# Mutating a minibinder against GreA

The target was transcription elongation factor GreA from Caldisericota.

Target sequence: MREDSQNVKILISRHGYEELVKRLEYLKTIKRAEISEKIKQSITFGDLSENAEYDSAKQEQAFLESEIADIEAQIARAEIINEKEVGIDKVNVGCKVELRNVDKKTKVTYYITGPLEADPDNSRISWISPVGQGLMGHKIGDVVEITVPKGKVRFKIMKIERGKNE

Starting binder sequence: SEEKRRRRELLEALVIVFFINIYRELRKKEPNVETLKMFHDQAEETVDLLDPDDPEDRRLAEQFRMKLRVFEYKIREVEEEQRRRRQ

Computed backbone of the complex, before any changes:
């Protein structure tokens, strides 16, 4: 079996992708102009090297440009999935997954999301999280062992459904 | 070599995802400091998987660690402001 030499792809929902594009547009147009104006206004006669307002604005500019670059890199790696067309024969992004913690004999339910839609308080975990990665591609009945910071957790996959996202 | 390049690209992609989650949390009206720290820790652990003996990995790790330090300052500022507002 040969590993293809294609670049690494990050699975993302269409909504997550559109949010990134919208954020990028905002940063490259409105936010960039705002920070440029702050820099312009911070310039005082004579001495930029001792101007705290200028230094702060330049740091804000660097932070902005760093976010822009990170978003552009994410978009370049994005593989958009259509959550409504994803099958439920295996765990995938867009699925609601009911699990049993084999050791504690407790029920756990997660919605598997793209990386930008995680919301732990509402049981939404990203497919890139340790738990998400361990679950991806598995079927009902599988027992998966997942390494998390506190040790190892074993989950049995009890049910896979299409998640509700309306 | 190809396997090393693919591994580096995967680690890079994961770090950037965690960074984007930090940016998103930081801009919330009431950022959750524990969530910020979780993403920062995950990014740092991922950076630590880069091979310090590989020049490409080392350069990438150095770049990411600089950004992690910037995020650390930002998170600390949020934490301090929330503490002051509760006094």
């Amino acid at each position: 079996m040969r590993e293809d030499s294609q670049n690494v792809k990050i699975l993302i929902s269409r909504h997550g992708y559109e949010e990134l594009v919208k954020r990028l547009e905002y940063l490259k147009t409105i936010k960039r102009a705002e920070i440029s104006e702050k820099i312009k206004q911070s310039i005082t006669f004579g001495d930029l090297s001792e101007n705290a307002e200028y230094d702060s604005a330049k740091q804000e500019q660097a932070f902005l440009e760093s976010e822009i670059a990170d978003i552009e890199a994410q978009i370049a790696r994005a593989e958009i999935i259509n959550e409504k067309e994803v099958g439920i024969d295996k765990v995938n992004v867009g699925c609601k997954v009911e699990l049993r913690n084999v050791d504690k004999k407790t029920k756990v339910t997660y919605y598997i999301t793209g990386p930008l839609e995680a919301d732990p308080d509402n049981s939404r975990i990203s497919w890139i999280s340790p738990v998400g990665q361990g679950l991806m591609g598995h079927k009902i009945g599988d027992v998966v062992e997942i390494t998390v910071p506190k040790g190892k957790v074993r989950f049995k996959i009890m049910k896979i459904e299409r998640g509700k996202n309306e | 070599s190809e396997e090393k390049r693919r591994r580096r690209e995967l680690l890079e992609a994961l770090v950037i995802v965690f960074f984007i989650n930090i940016y998103r949390e930081l801009r919330k009206k009431e950022p959750n400091v524990e969530t910020l720290k979780m993403f920062h820790d995950q990014a740092e652990e991922t950076v630590d998987l880069l091979d310090p003996d590989d020049p490409e990995d080392r350069r990438l790790a150095e770049q990411f660690r600089m950004k992690l330090r910037v995020f650390e300052y930002k998170i600390r500022e949020v934490e301090e402001e929330q503490r002051r507002r509760r006094q």

Every structure here, and every gain, loss or lack of change, was computed rather than measured.

## Where the binder meets the target's helices

Trial 1 tested Tyr23→Phe in binder helix 1, with no real change in predicted affinity. Tyrosine had hydrogen-bonded to target Ser66, Asp70 and the Glu67 backbone. Phenylalanine lost those bonds but stayed against Phe63 and Glu67, while binder Phe19 gained a possibly compensating contact with target Asp70. The starting design remained the current lead.

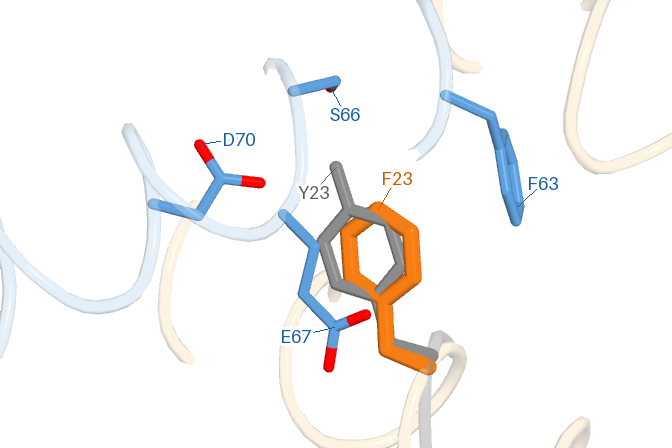
Tyr23→Phe, with the old side chain in gray, the new one in orange, and target Phe63, Ser66, Glu67 and Asp70 in blue. These views use one predicted model apiece and draw its polar contacts as dashes; the description keeps to bonds found in a majority of the models.

With Ile20→Leu in trial 2, the binder was expected to bind about as well as the current lead. This helix 1 position kept target Asp70, Ile71 and Gln74 as neighbors and traded target Leu20 for Leu116. Binder Arg24 lost its salt bridge to target Glu19 at no evident cost.

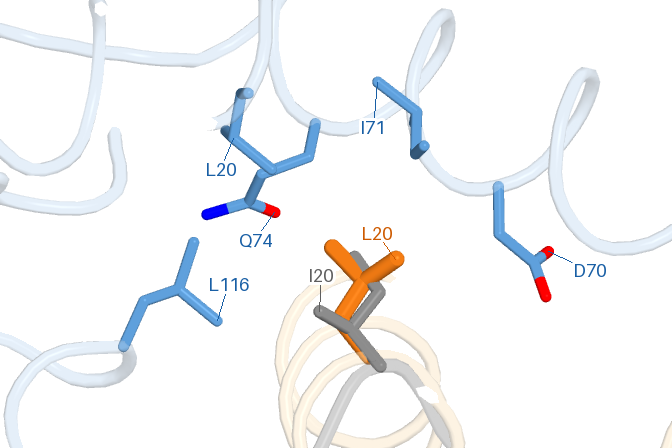
Ile20→Leu among target Leu20, Asp70, Ile71, Gln74 and Leu116.

In the Lys67→Tyr variant of trial 3, predicted binding was far weaker than in the current lead. From helix 3, lysine had formed a hydrogen bond to target Ser66 and a salt bridge to Asp70. Losing the charge may have mattered, but the variant could not be placed reliably, leaving its contacts unknown.

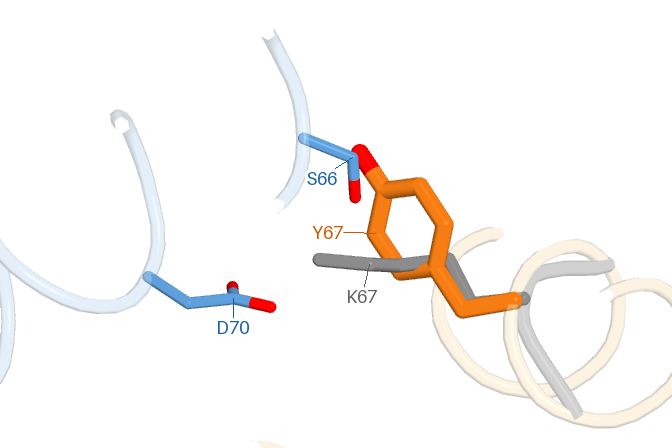
Lys67→Tyr laid onto the earlier design's pose, beside target Ser66 and Asp70.

Trial 4, Lys67→Glu, also lowered predicted affinity sharply. The binder sat differently, with glutamate hydrogen-bonded to target Tyr54 and paired with Lys58. In the original arrangement, target Asp70 would probably have repelled it.

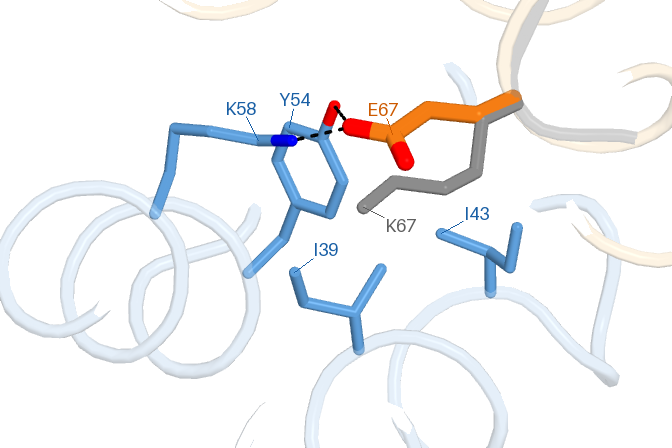
Lys67→Glu with the old binder laid onto the new pose, near target Ile39, Ile43, Tyr54 and Lys58.

## From the target's N-terminus to Arg77 and Asp70

Trial 5 put Ala13→Lys into helix 1 and gave a large loss in predicted affinity. Like alanine, lysine lay against target Ile10 and Arg77, but the binder shifted. Its Glu12 stopped packing against target Arg77, and its Arg24 lost the bridge to target Glu19. The shift may have reflected a poorer fit, although the contacts did not establish a cause.

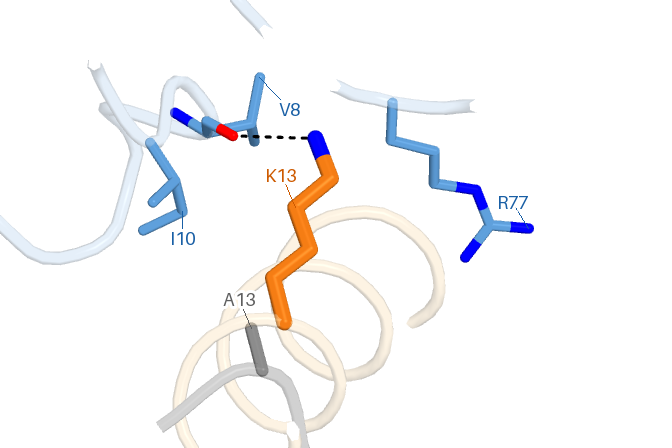
Ala13→Lys beside target Val8, Ile10 and Arg77.

With Glu9→Ala in trial 6, the binder was predicted to hold the target about equally well. Both side chains reached target Val8 from helix 1, suggesting that the carboxylate added little.

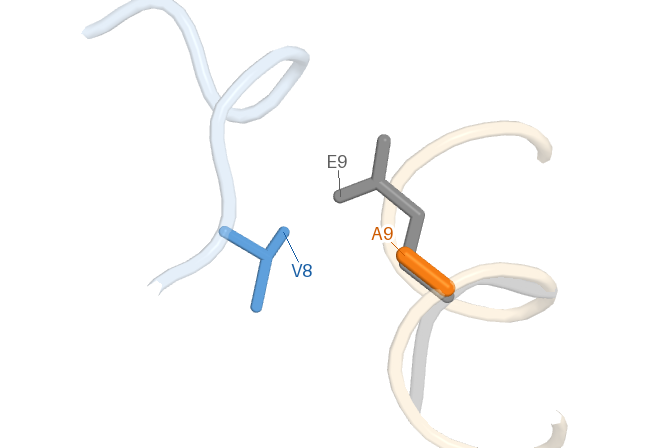
Glu9→Ala near target Val8, with the old binder laid onto the new pose.

In trial 7's Arg6→Tyr variant, modelled binding was about as strong as in the current lead. Arginine, early in helix 1, had only grazed target Glu3 and Val8. Tyrosine settled against Asn7 and Val8, but the closer contact brought no clear benefit.

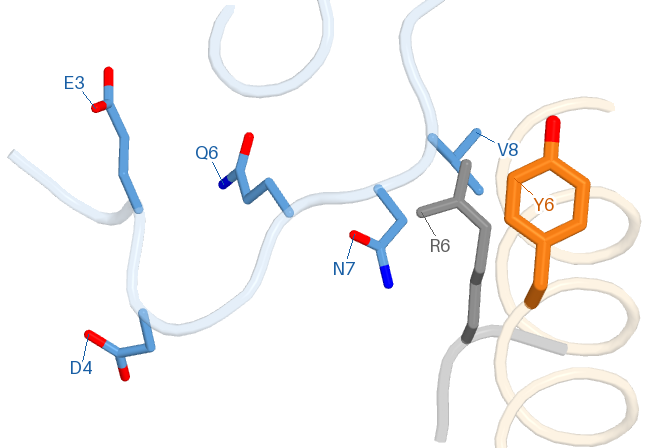
Arg6→Tyr alongside target Glu3, Asp4, Gln6, Asn7 and Val8.

Trial 8, Glu9→Phe, left predicted affinity essentially unchanged. The ring extended the contact from target Val8 to Ile10 and Arg77, while binder Leu10 lost its hold on Val8. These effects may have cancelled.

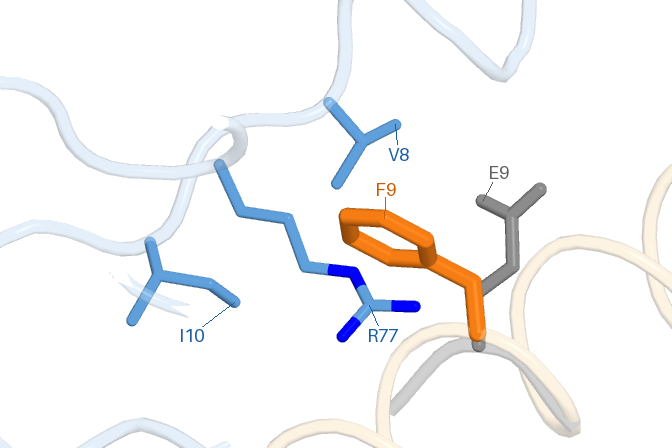
Glu9→Phe near target Val8, Ile10 and Arg77, with the old binder laid onto the new pose.

Trial 9 tested Glu12→Tyr in helix 1, again without appreciable change in computed affinity. Tyrosine gave up the salt bridge to target Arg77 but rested against both that residue and Ala73. Packing apparently could stand in for the charge pair.

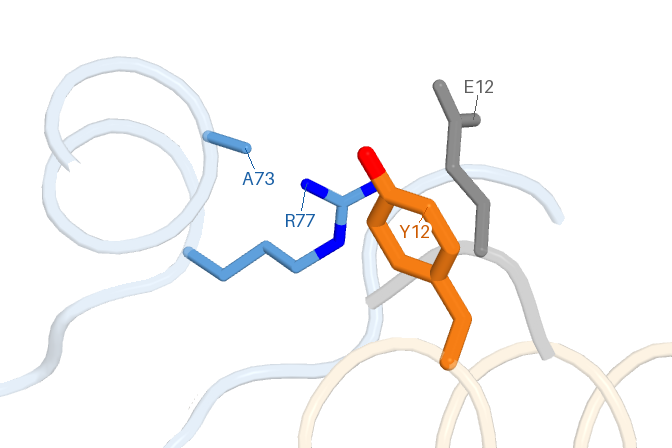
Glu12→Tyr beside target Ala73 and Arg77.

With Ala13→Arg in trial 10, the binder was expected to bind much like the current lead. Arginine kept alanine's contacts with target Ile10 and Arg77, despite the latter's like charge, and added a backbone hydrogen bond to Gln74. Binder Ile16 and Val17 gained packing, while Glu9, Glu12 and Leu14 lost some. Since arginine is also long and positive, neither size nor charge alone explained the lysine result.

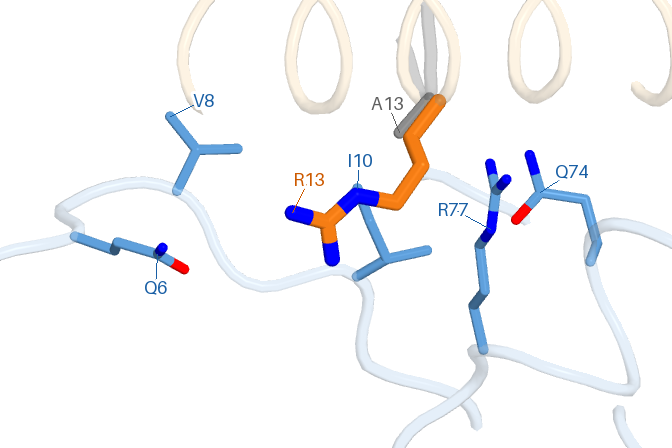
Ala13→Arg among target Gln6, Val8, Ile10, Gln74 and Arg77.

In the Glu2→Tyr variant of trial 11, predicted binding roughly matched the current lead's. At the tip of helix 1, either side chain merely brushed target Asp4, so there was probably little to gain or lose.

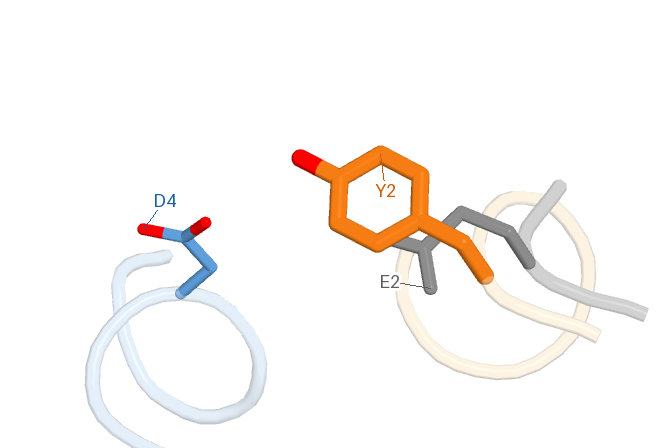
Glu2→Tyr near target Asp4, with the old binder laid onto the new pose.

Trial 12, Lys67→Arg in helix 3, kept computed affinity about level. The salt bridge to target Asp70 survived, although binder positions 67 and 23 both lost their hydrogen bonds to target Ser66. Together with the tyrosine and glutamate variants, this pointed to positive charge as the important feature at position 67.

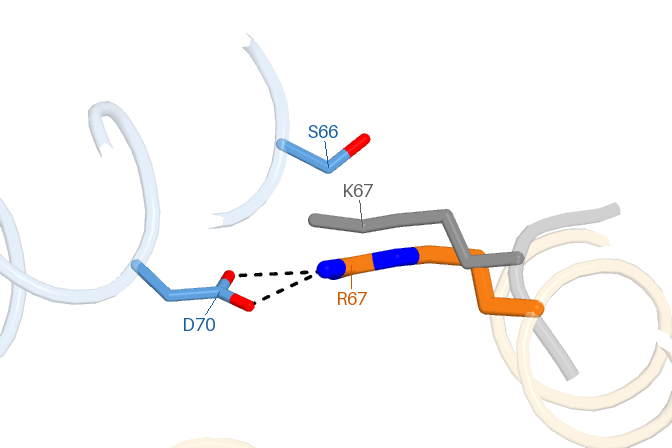
Lys67→Arg beside target Ser66 and Asp70.

Trial 13 introduced Glu9→Met, with no notable change in predicted affinity. Methionine retained the contact with target Val8 and added a backbone hydrogen bond to Arg77. Position 9 thus seemed to accept very different side chains.

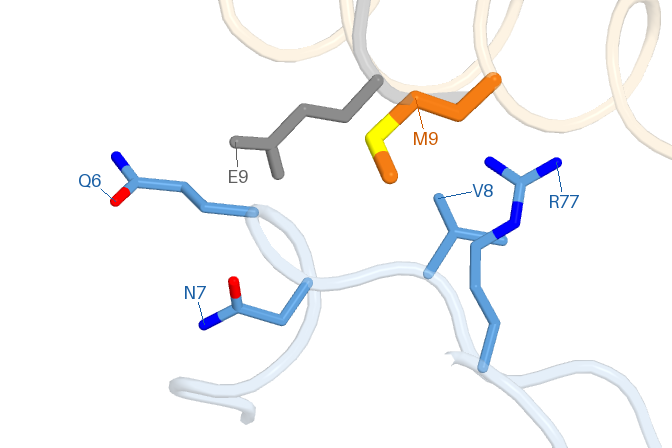
Glu9→Met near target Gln6, Asn7, Val8 and Arg77.

## Along the target's loops

With Phe18→Val in trial 14, the binder was predicted to bind about the same. The helix 1 ring had only skimmed target Ile128, and the smaller valine made no lasting contact, so little seemed to depend on it.

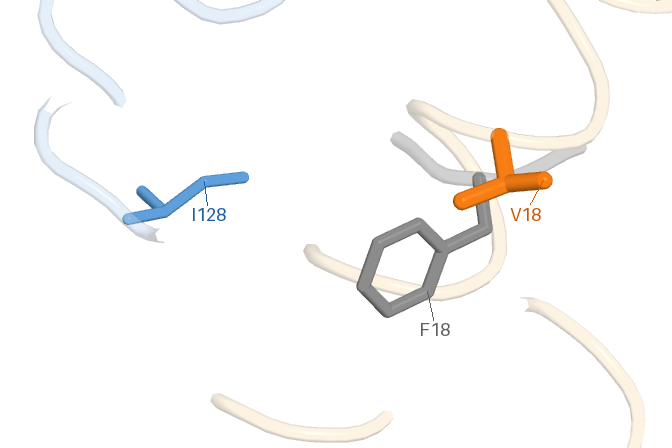
Phe18→Val near target Ile128.

In trial 15's Glu2→Ser variant, modelled binding was similar to the current lead's. The faint contact with target Asp4 disappeared, as did binder Glu9's packing against target Val8. No mutation had yet been carried forward.

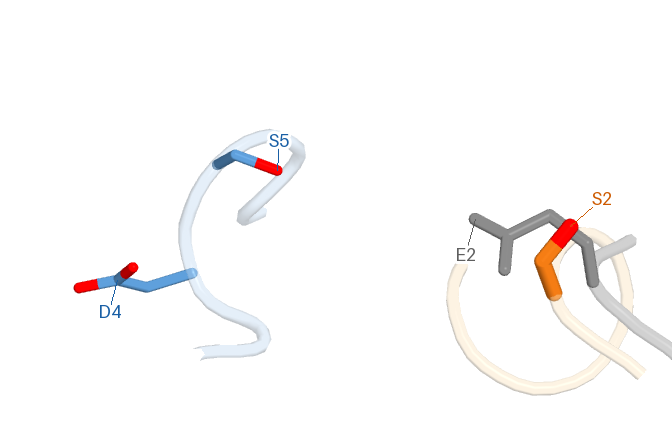
Glu2→Ser near target Asp4 and Ser5.

Trial 16, Val17→Ser, raised predicted affinity. Valine, midway along helix 1, had leaned on target Pro115 and Ile128, whereas serine hydrogen-bonded to target Gln74. A small hydroxyl side chain may have suited this spot by giving the glutamine's amide a partner among otherwise nonpolar neighbors. This variant became the current lead.

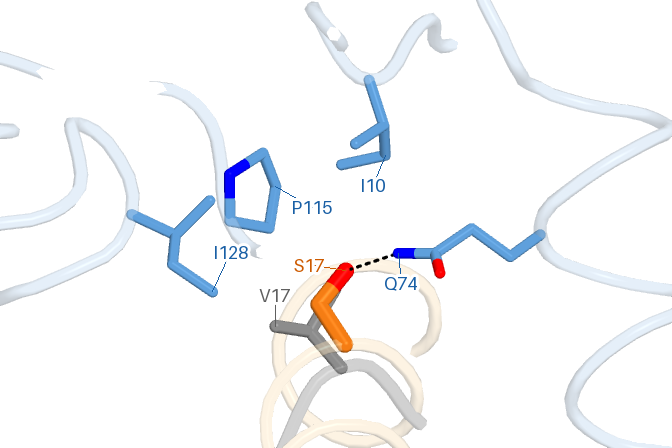
Val17→Ser among target Ile10, Gln74, Pro115 and Ile128.

Trial 17 added Arg24→Glu to that lead and gave a loss in predicted affinity. From helix 1, arginine had paired with target Glu19, lain against Leu116 and hydrogen-bonded to its backbone. Glutamate kept none of these contacts, and binder Asn21 lost its hydrogen bond to the target's Pro115 backbone. Because the Glu19 bridge had seemed dispensable in trial 2, the lost loop contacts were the likelier cause. Arg24 was retained.

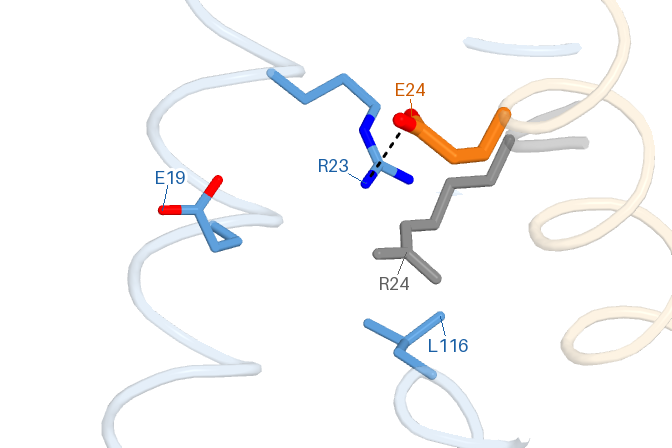
Arg24→Glu near target Glu19, Arg23 and Leu116.

With Glu45→Arg in trial 18, the binder was expected to bind better than the current lead. Glutamate in helix 2 had made only glancing contact with target Pro149, and arginine had no persistent partner, so the contacts did not explain the gain. The mutation was kept.

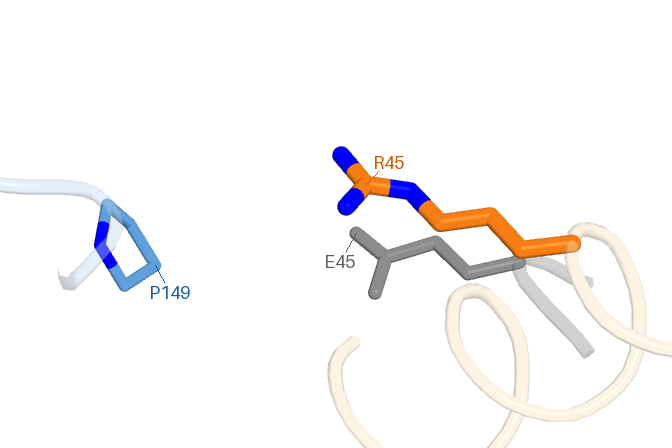
Glu45→Arg near target Pro149.

## The interface as a whole

The best design overall carried Val17→Ser + Glu45→Arg. It was predicted to bind far better than the starting design, with a confidently modelled interface.

Final binder sequence: SEEKRRRRELLEALVISFFINIYRELRKKEPNVETLKMFHDQAERTVDLLDPDDPEDRRLAEQFRMKLRVFEYKIREVEEEQRRRRQ

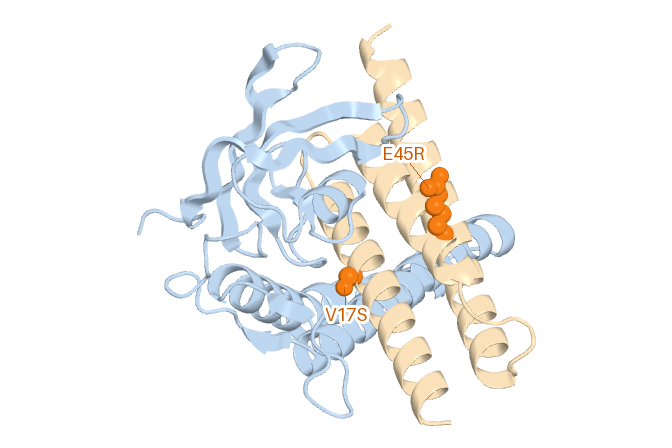
The final complex, with the target in pale blue, the binder in pale orange, and the side chains from Val17→Ser + Glu45→Arg as orange spheres.

The predictions favored a binder whose helix 1 carried most of the interface, with hydrophobic side chains at positions 16 and 20 against target Asp70 and Gln74, and an aromatic ring at 23 against target Phe63. Helix 3 also covered Phe63, through binder Val70, Phe71 and Lys74, although these three and Ile16 went untested.

The clearest predicted preferences in the binder were lysine or arginine at 67 facing target Asp70, serine over valine at 17 beside target Gln74, and arginine over glutamate at 24 by target Leu116. Arginine was also favored at 45, for unclear reasons, while mutations at 2, 6, 9, 12 and 18 mattered little. The predictions argued against removing the positive charge at 67, placing glutamate at 24, or using lysine at 13, where alanine and arginine both served.